# Shaping a minibinder against ribosomal protein L25

The starting design is a helical minibinder of 71 residues that lays its second and third helices against 50S ribosomal protein L25 from Pirellulaceae. All structures here are predicted by computer, and every effect is calculated from the modelled interface rather than measured.

Target sequence: MAETLKATKREKTGKIANRNLRRDGKIPAVLYGDGKDVVHLELCAEQFDSIVRHGVKNITLEGDVSESVVMREVQWDTFGTEVLHVDFFRAGK

Starting binder: SEEMMLNRGLAEGEALYKRLKREYKEPILKYTYAKIEIHIKMAKKAGVREKRRLLRRIIFKLQVVRILTQQ

Folding the sequences together gives this model.
């Protein structure tokens, strides 16, 4: 199974933008660490679900960024039905 | 039966949850643990169809905990 996850840079952030993303089958995310600037991303929700089901710790982001990352935090909606937001931490080289 | 398999799966999931919660107390896990616990309580009372759905969500969240706690 692929360990890669397509990630697209996003400029619009905030509550309404994030809600629209989730409606479109995307998950808002952020990438940070390694002393580099924070990058705001959107992820394909189906790919993310597959990565979690397969128990993969080491993820390669592809697309608007090309980086090795690890998941740092997951935020859930009030009822725990959907993933609201994911933090990625740069794993380095 | 399916219900018997689901109840067994739920019991195994609850046992794993309790072990992980005891072992890993990082603040970043607190929210995920709370959601797992709610879903376990709901699943114990649910009919087969809803129990199946809730168990899948519990398993998914347990995988998230495992990923966040891997070294």
């Amino acid at each position: 199974m692929a360990e890669t996850l397509k990630a697209t840079k996003r400029e619009k952030t905030g509550k309404i933008a994030n809600r629209n993303l989730r409606r479109d089958g995307k998950i808002p995310a952020v990438l940070y660490g390694d002393g580099k600037d924070v990058v705001h991303l959107e992820l394909c929700a189906e790919q993310f679900d597959s990565i979690v089901r397969h128990g993969v710790k080491n993820i390669t982001l592809e697309g608007d960024v090309s980086e090795s990352v690890v998941m740092r935090e997951v935020q859930w909606d009030t009822f725990g039905t959907e993933v609201l937001h994911v933090d990625f931490f740069r794993a380095g080289k | 039966s399916e219900e018997m398999m689901l109840n067994r799966g739920l019991a195994e999931g609850e046992a794993l949850y309790k072990r992980l919660k005891r072992e890993y107390k990082e603040p970043i896990l607190k929210y995920t643990y709370a959601k797992i616990e709610i879903h376990i309580k709901m699943a114990k009372k649910a009919g087969v169809r809803e129990k199946r759905r809730l168990l899948r969500r519990i398993i998914f969240k347990l995988q998230v905990v495992r990923i966040l706690t891997q070294q």

Binder helix 2 follows a target strand and loop, from Glu73 past Trp76 to Gly80. Helix 3 also meets the target's Trp76 and extends over its Val52, in a helix, and Met71, in the strand. The binder's tail ends beside the target's Lys57. Each round makes one or two replacements in the template, the best design so far.

## Helix 2 and the region around target Trp76

Round 1. What does Y31Q do in binder helix 2?

Prediction: The replacement is computed to be highly favorable. Tyr31 only grazes the target's Trp76, whereas Gln31 rests against it and hydrogen-bonds to its backbone. A slim, flexible amide can probably reach the strand's backbone where a rigid ring cannot. The binder's His39 also gains a hydrogen bond to the backbone of target Gly80. Y31Q enters the template.

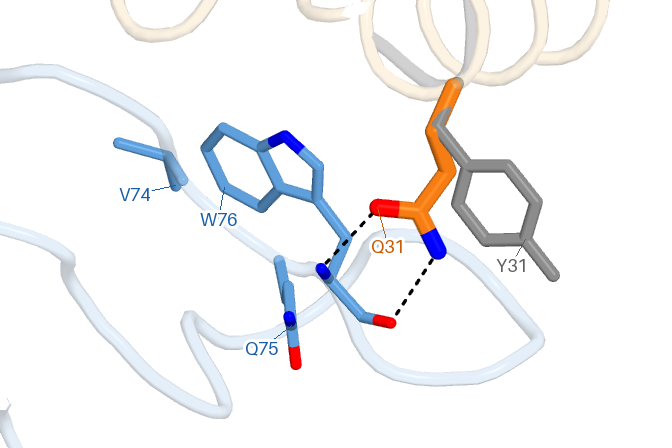
Y31Q beside target Val74, Gln75 and Trp76, with the old side chain gray, the new one orange and target residues blue. In every panel, a dashed line is a polar contact in that particular model; the text counts only contacts that most of the models share.

Round 2. How do K35L and I38M, further along helix 2, fare together?

Prediction: Predicted affinity is higher. Leu35 gives up the lysine's hydrogen bond to the backbone of target Thr78, but keeps contact with Trp76 and Gly80 and adds Phe79. Met38 also reaches Phe79, where Ile38 had no stable partner. Covering this aromatic ring with nonpolar side chains may outweigh the losses, which include binder His39's hold on Gly80. Both replacements are carried forward and share the credit.

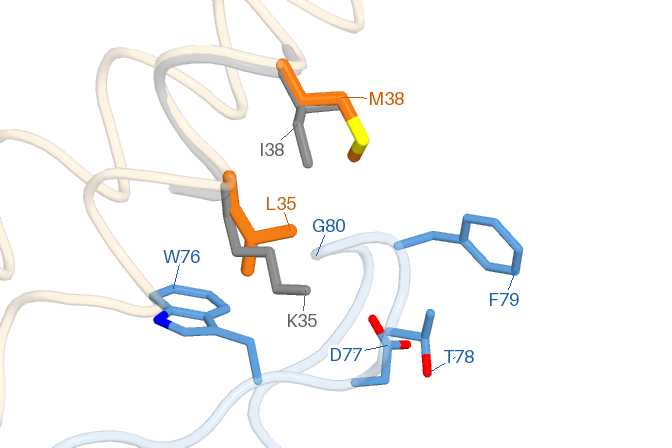
K35L and I38M with the target stretch from Trp76 to Gly80.

Round 3. What follows from K61I in helix 3 and Q70D in the tail?

Prediction: This variant is predicted to bind worse. Lys61 lies against target Trp76 and Gly80 and hydrogen-bonds to the Gly80 backbone; Ile61 retains only Trp76. Asp70 trades a backbone hydrogen bond with target Lys57 for a salt bridge. Losing lysine's reach and donor group is a plausible cost, though either replacement could be responsible.

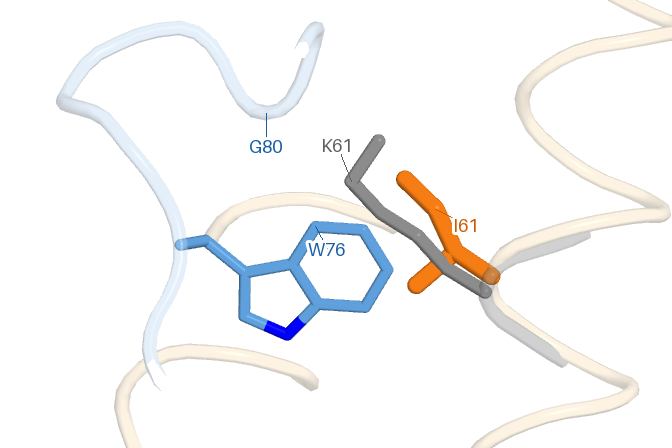
K61I with target Trp76 and Gly80.

Round 4. What is the effect of K30M in helix 2?

Prediction: It is predicted to be neutral. Neither lysine nor methionine makes lasting contact with the target here, which probably explains why removing the charge matters so little. The template keeps Lys30.

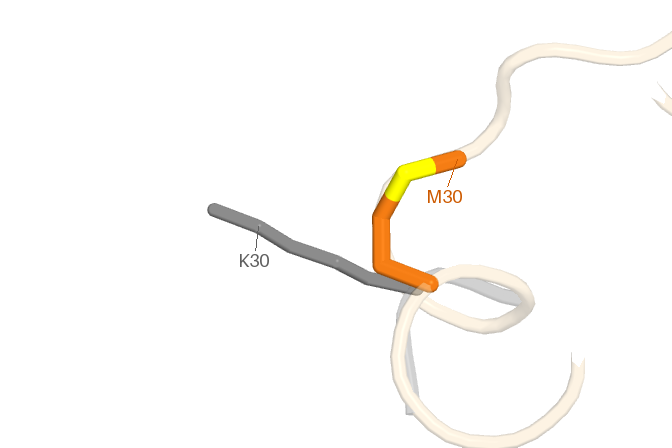
K30M, with no target residue near enough to be drawn.

## Across both helices and the tail

Round 5. How does the binder respond to H39N in helix 2 with Q70V in the tail?

Prediction: The pair is computed to be unfavorable. His39 brushes target Phe79 and Gly80, while Asn39 has no consistent contact. Val70 preserves the glutamine's packing and backbone hydrogen bond with target Lys57, though binder Ile67 loses touch with target Val56. These small shifts do not clearly explain the result.

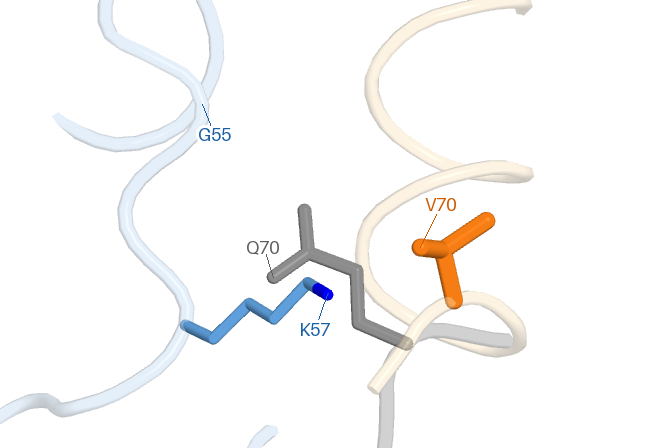
Q70V with target Gly55 and Lys57.

Round 6. What happens with I28L in helix 2 and F60N in helix 3?

Prediction: The combination is predicted to be deleterious. Leu28 sits against target Glu73 as isoleucine does. Phe60, however, spans target Asp49, Val52, Arg53 and Trp76, a patch that the small, polar Asn60 scarcely reaches. Binder Thr32, Arg57 and Gln63 lose contacts too. The missing ring, which bridges the target's helix and strand, is the likelier cause.

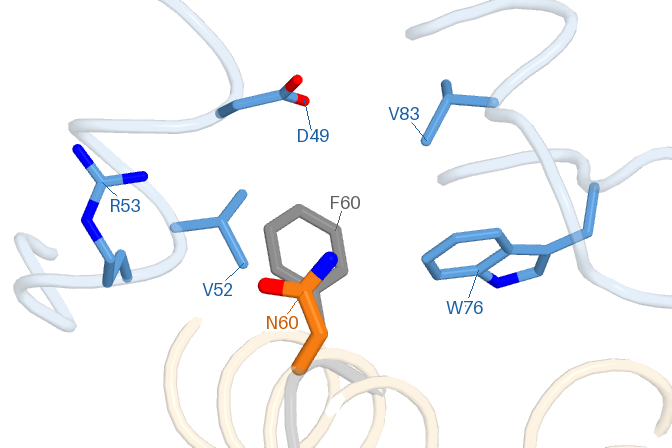
F60N with target Asp49, Val52, Arg53, Trp76 and Val83.

Round 7. What about I28E in helix 2 with L68S in helix 3?

Prediction: Predicted affinity is far lower. In the template, Ile28 leans on target Glu73, and Leu68 on target Met71 and Arg72. The variant cannot be placed reliably, so its contacts are unknown. Glu28 might repel the like-charged Glu73, and serine would offer little of leucine's nonpolar surface.

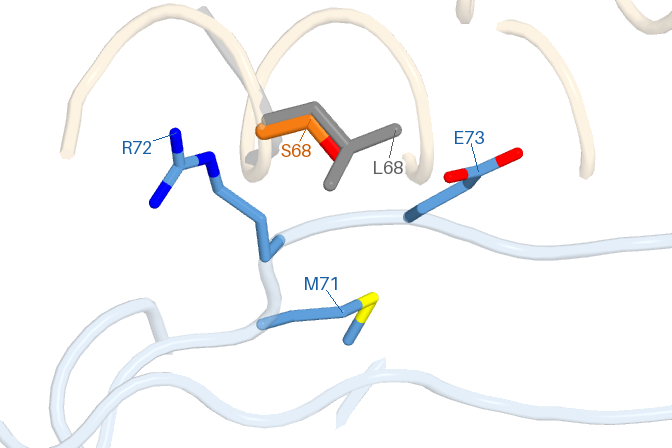
L68S laid onto the earlier design's pose, with target Met71, Arg72 and Glu73.

Round 8. How do T32I and L35Y, a turn apart in helix 2, compare with the template?

Prediction: They are predicted to be severely damaging. Ile32 still touches target Trp76 but lacks the hydroxyl for threonine's hydrogen bond to it. Tyr35 adds hydrogen bonds to the backbone of target Asp77 and Thr78, yet binder Gln31 loses its grip on Trp76, and Gln63 its bond to target Val52. The bulkier pair may engage the loop at the strand's expense.

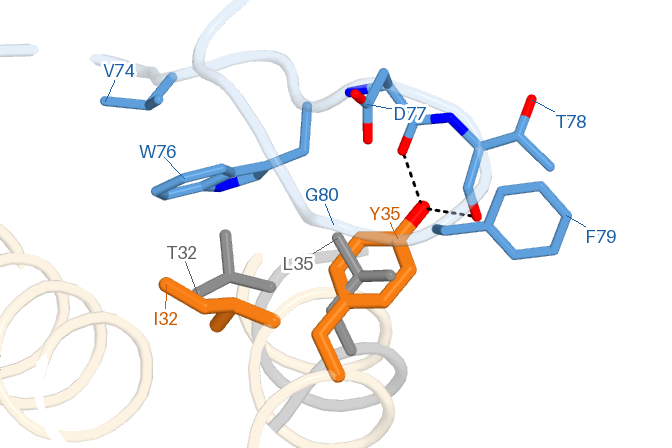
L35Y and T32I with target Val74 and Trp76 through Gly80.

## Facing the target's Phe79 loop and Trp76

Round 9. What do M38W in helix 2 and R57Y in helix 3 bring?

Prediction: The pair is predicted to be tolerated, with no clear gain. Trp38 takes over methionine's contact with target Phe79, and Tyr57 takes over arginine's with target Thr81. Binder His39 gains a hydrogen bond to the Phe79 backbone, while Leu35 leaves that residue and the tail loses its backbone bonds to target Lys57. These shifts may cancel, and the template stands.

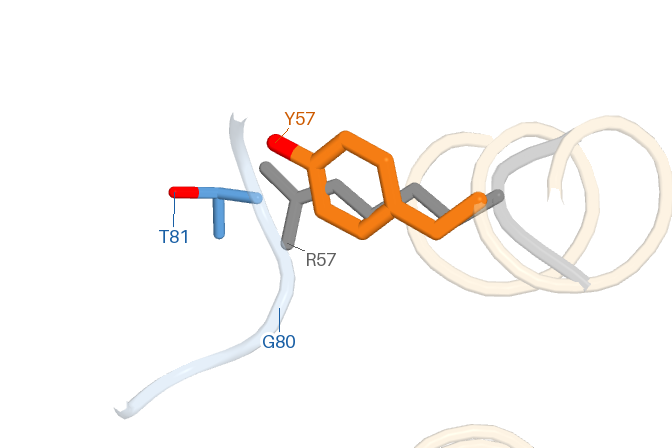
R57Y with target Gly80 and Thr81.

Round 10. What comes of H39Y in helix 2 and K61W in helix 3?

Prediction: The variant is predicted to bind much worse. No dependable arrangement of the complex emerges, so any explanation is tentative. His39 only skims the target loop, whereas Lys61 lies along target Trp76 and bonds to the Gly80 backbone. A bulky indole may not fit where the slender lysine does.

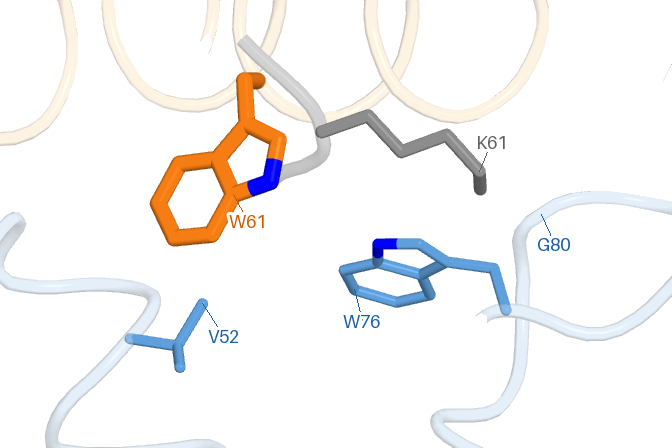
K61W with target Val52, Trp76 and Gly80.

Round 11. How do the neighboring helix 3 replacements F60W and K61F fare?

Prediction: They are computed to be strongly unfavorable. Trp60 drops target Arg53 but adds Phe48, Val83 and a hydrogen bond to Asp49. Phe61 stays against target Trp76 and Gly80 without lysine's hydrogen bond, and binder Thr32 no longer packs against Trp76. Crowding or the missing bond could be responsible. Every variant lacking Lys61 falls behind, although each carries a second replacement.

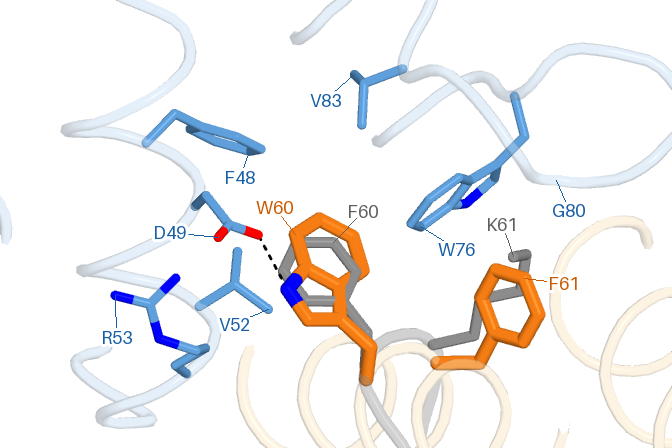
F60W and K61F with target residues including Phe48, Asp49, Trp76 and Gly80.

## Around target Met71, Glu73 and Lys57

Round 12. What results from I28T in helix 2 and R66M in helix 3?

Prediction: The pair is predicted to be beneficial. Thr28 keeps isoleucine's contact with target Glu73, and Met66 lightly touches target Lys57, where Arg66 had no regular partner. A small polar residue may suit the glutamate, or removing a positive charge may ease repulsion from the lysine. The contacts themselves do not explain the gain, since binder Gln63 and Gln70 lose hydrogen bonds and Ile67 leaves target Val56. Both replacements join the template.

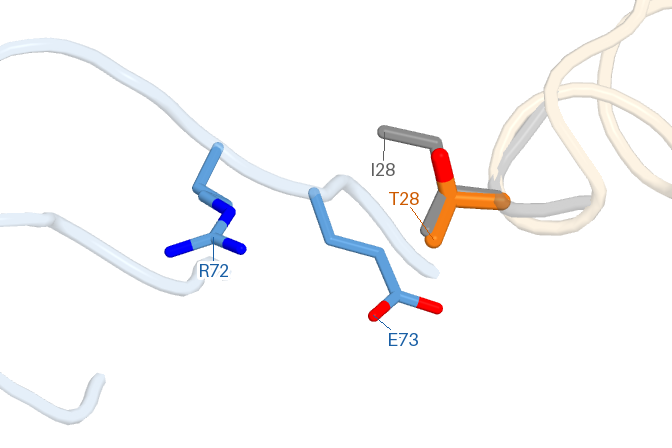
I28T with target Arg72 and Glu73.

Round 13. What do F60H and I67W do in helix 3?

Prediction: Predicted affinity is much lower. His60 keeps target Val52 and Trp76 but loses Asp49 and Arg53. Ile67 nestles among target Val52, Gly55 and Met71; Trp67 leaves Gly55, spreads to Phe48, Ile51 and Ile59, and bonds to the Lys57 backbone. Despite that wider reach, the indole may be too large, or histidine too polar to stand in for phenylalanine.

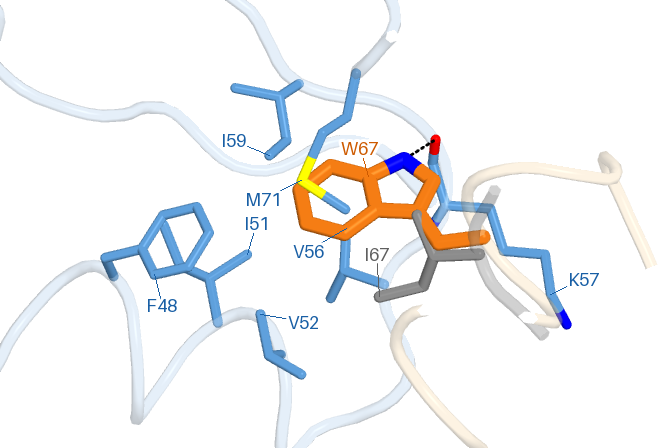
I67W with target residues including Phe48, Val52, Lys57 and Met71.

Round 14. How does H39N in helix 2 fare alongside Q71N at the binder's C-terminus?

Prediction: This design is predicted to bind worse. In the current template, Gln71 rests on target Val70 and hydrogen-bonds to the backbone of target Met71, and Asn71 does the same. Asn39 grazes target Phe79, while histidine also grazes Gly80. The contacts offer little explanation, but H39N also appears in round 5, which makes it a suspect.

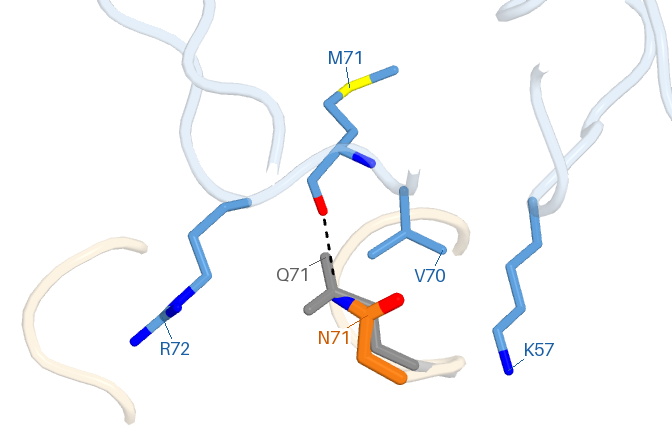
Q71N with target Lys57, Val70, Met71 and Arg72.

Round 15. What is the effect of M38Y in helix 2 with I67A in helix 3?

Prediction: Together they are predicted to be highly deleterious. Tyr38 hardly meets target Phe79, which methionine covers. Ala67 exchanges isoleucine's packing for faint contact with target Val56 and Met71, and binder Val64 comes away from target Val52. Thinner nonpolar contact at both ends of the interface probably outweighs new hydrogen bonds from binder His39 and Gln70.

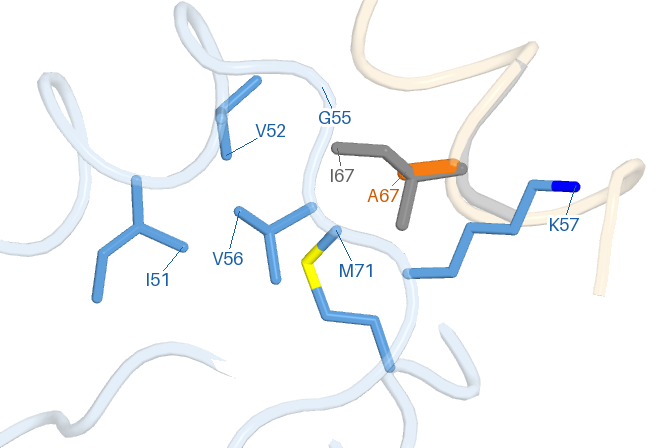
I67A with target residues including Val52, Gly55, Val56 and Met71.

Round 16. What does L68M change near the end of helix 3?

Prediction: The replacement is predicted to be neutral. Met68 keeps leucine's contact with target Met71 and swaps Arg72 for Glu73. Binder Thr28 gains a hydrogen bond to the Arg72 backbone, while Ile67 loses target Gly55. A nonpolar side chain of similar size seems to serve equally well, and Leu68 stays.

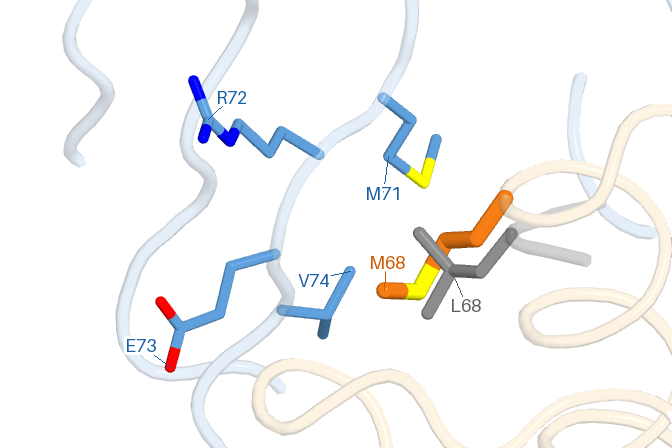
L68M with the target stretch from Met71 to Val74.

Round 17. How does the binder's tail respond to Q71V?

Prediction: Predicted affinity is about the same. Val71 gives up glutamine's contacts with target Val70 and Met71 and instead hydrogen-bonds through its backbone to target Lys57. Binder Leu68 adds contact with target Glu73. The tail appears able to settle in alternative ways, and the template keeps Gln71.

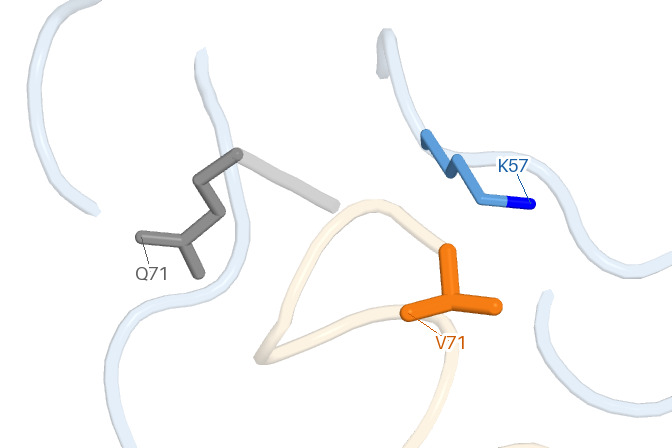
Q71V beside target Lys57, with the old binder laid onto the new pose.

## The whole interface

The best design of the series is the template from round 12, carrying I28T, Y31Q, K35L, I38M and R66M. It is predicted to bind far better than the start, and its interface is modelled with confidence.

Final binder: SEEMMLNRGLAEGEALYKRLKREYKEPTLKQTYALIEMHIKMAKKAGVREKRRLLRRIIFKLQVVMILTQQ

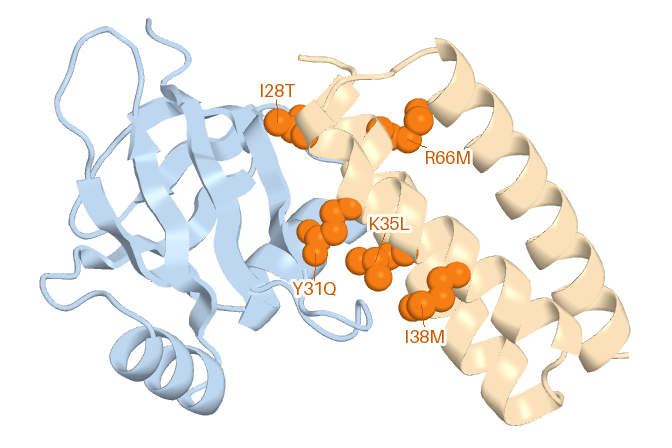
The final complex, with the target pale blue, the binder pale orange and side chains that differ from the start as orange spheres.

The predictions favor a binder that surrounds target Trp76 with both packing and hydrogen bonds. On helix 2, Gln31 has the clearest support, because its gain comes from a single replacement. Paired replacements point to a hydroxyl-bearing Thr32, flexible nonpolar Leu35 and Met38 over target Phe79, and a small, uncharged Thr28 beside target Glu73.

On helix 3, again judging mostly from pairs, they favor phenylalanine at 60 between the target's helix and strand, lysine at 61 to reach the backbone of target Gly80, and medium-sized nonpolar residues at 67 and 68 against target Met71. Binder Val64 sits centrally but is never varied. Binder positions 30 and 71 show some freedom, as do 38 and 57 when changed together.

The predictions argue against shrinking binder positions 60, 67 or 68, forcing larger rings into 35, 60, 61 or 67, and perhaps placing an acid at 28 or replacing His39. Extra contacts alone do not raise predicted affinity: this target appears to prefer side chains that fit its nonpolar patches while preserving the hydrogen bonds around its Trp76.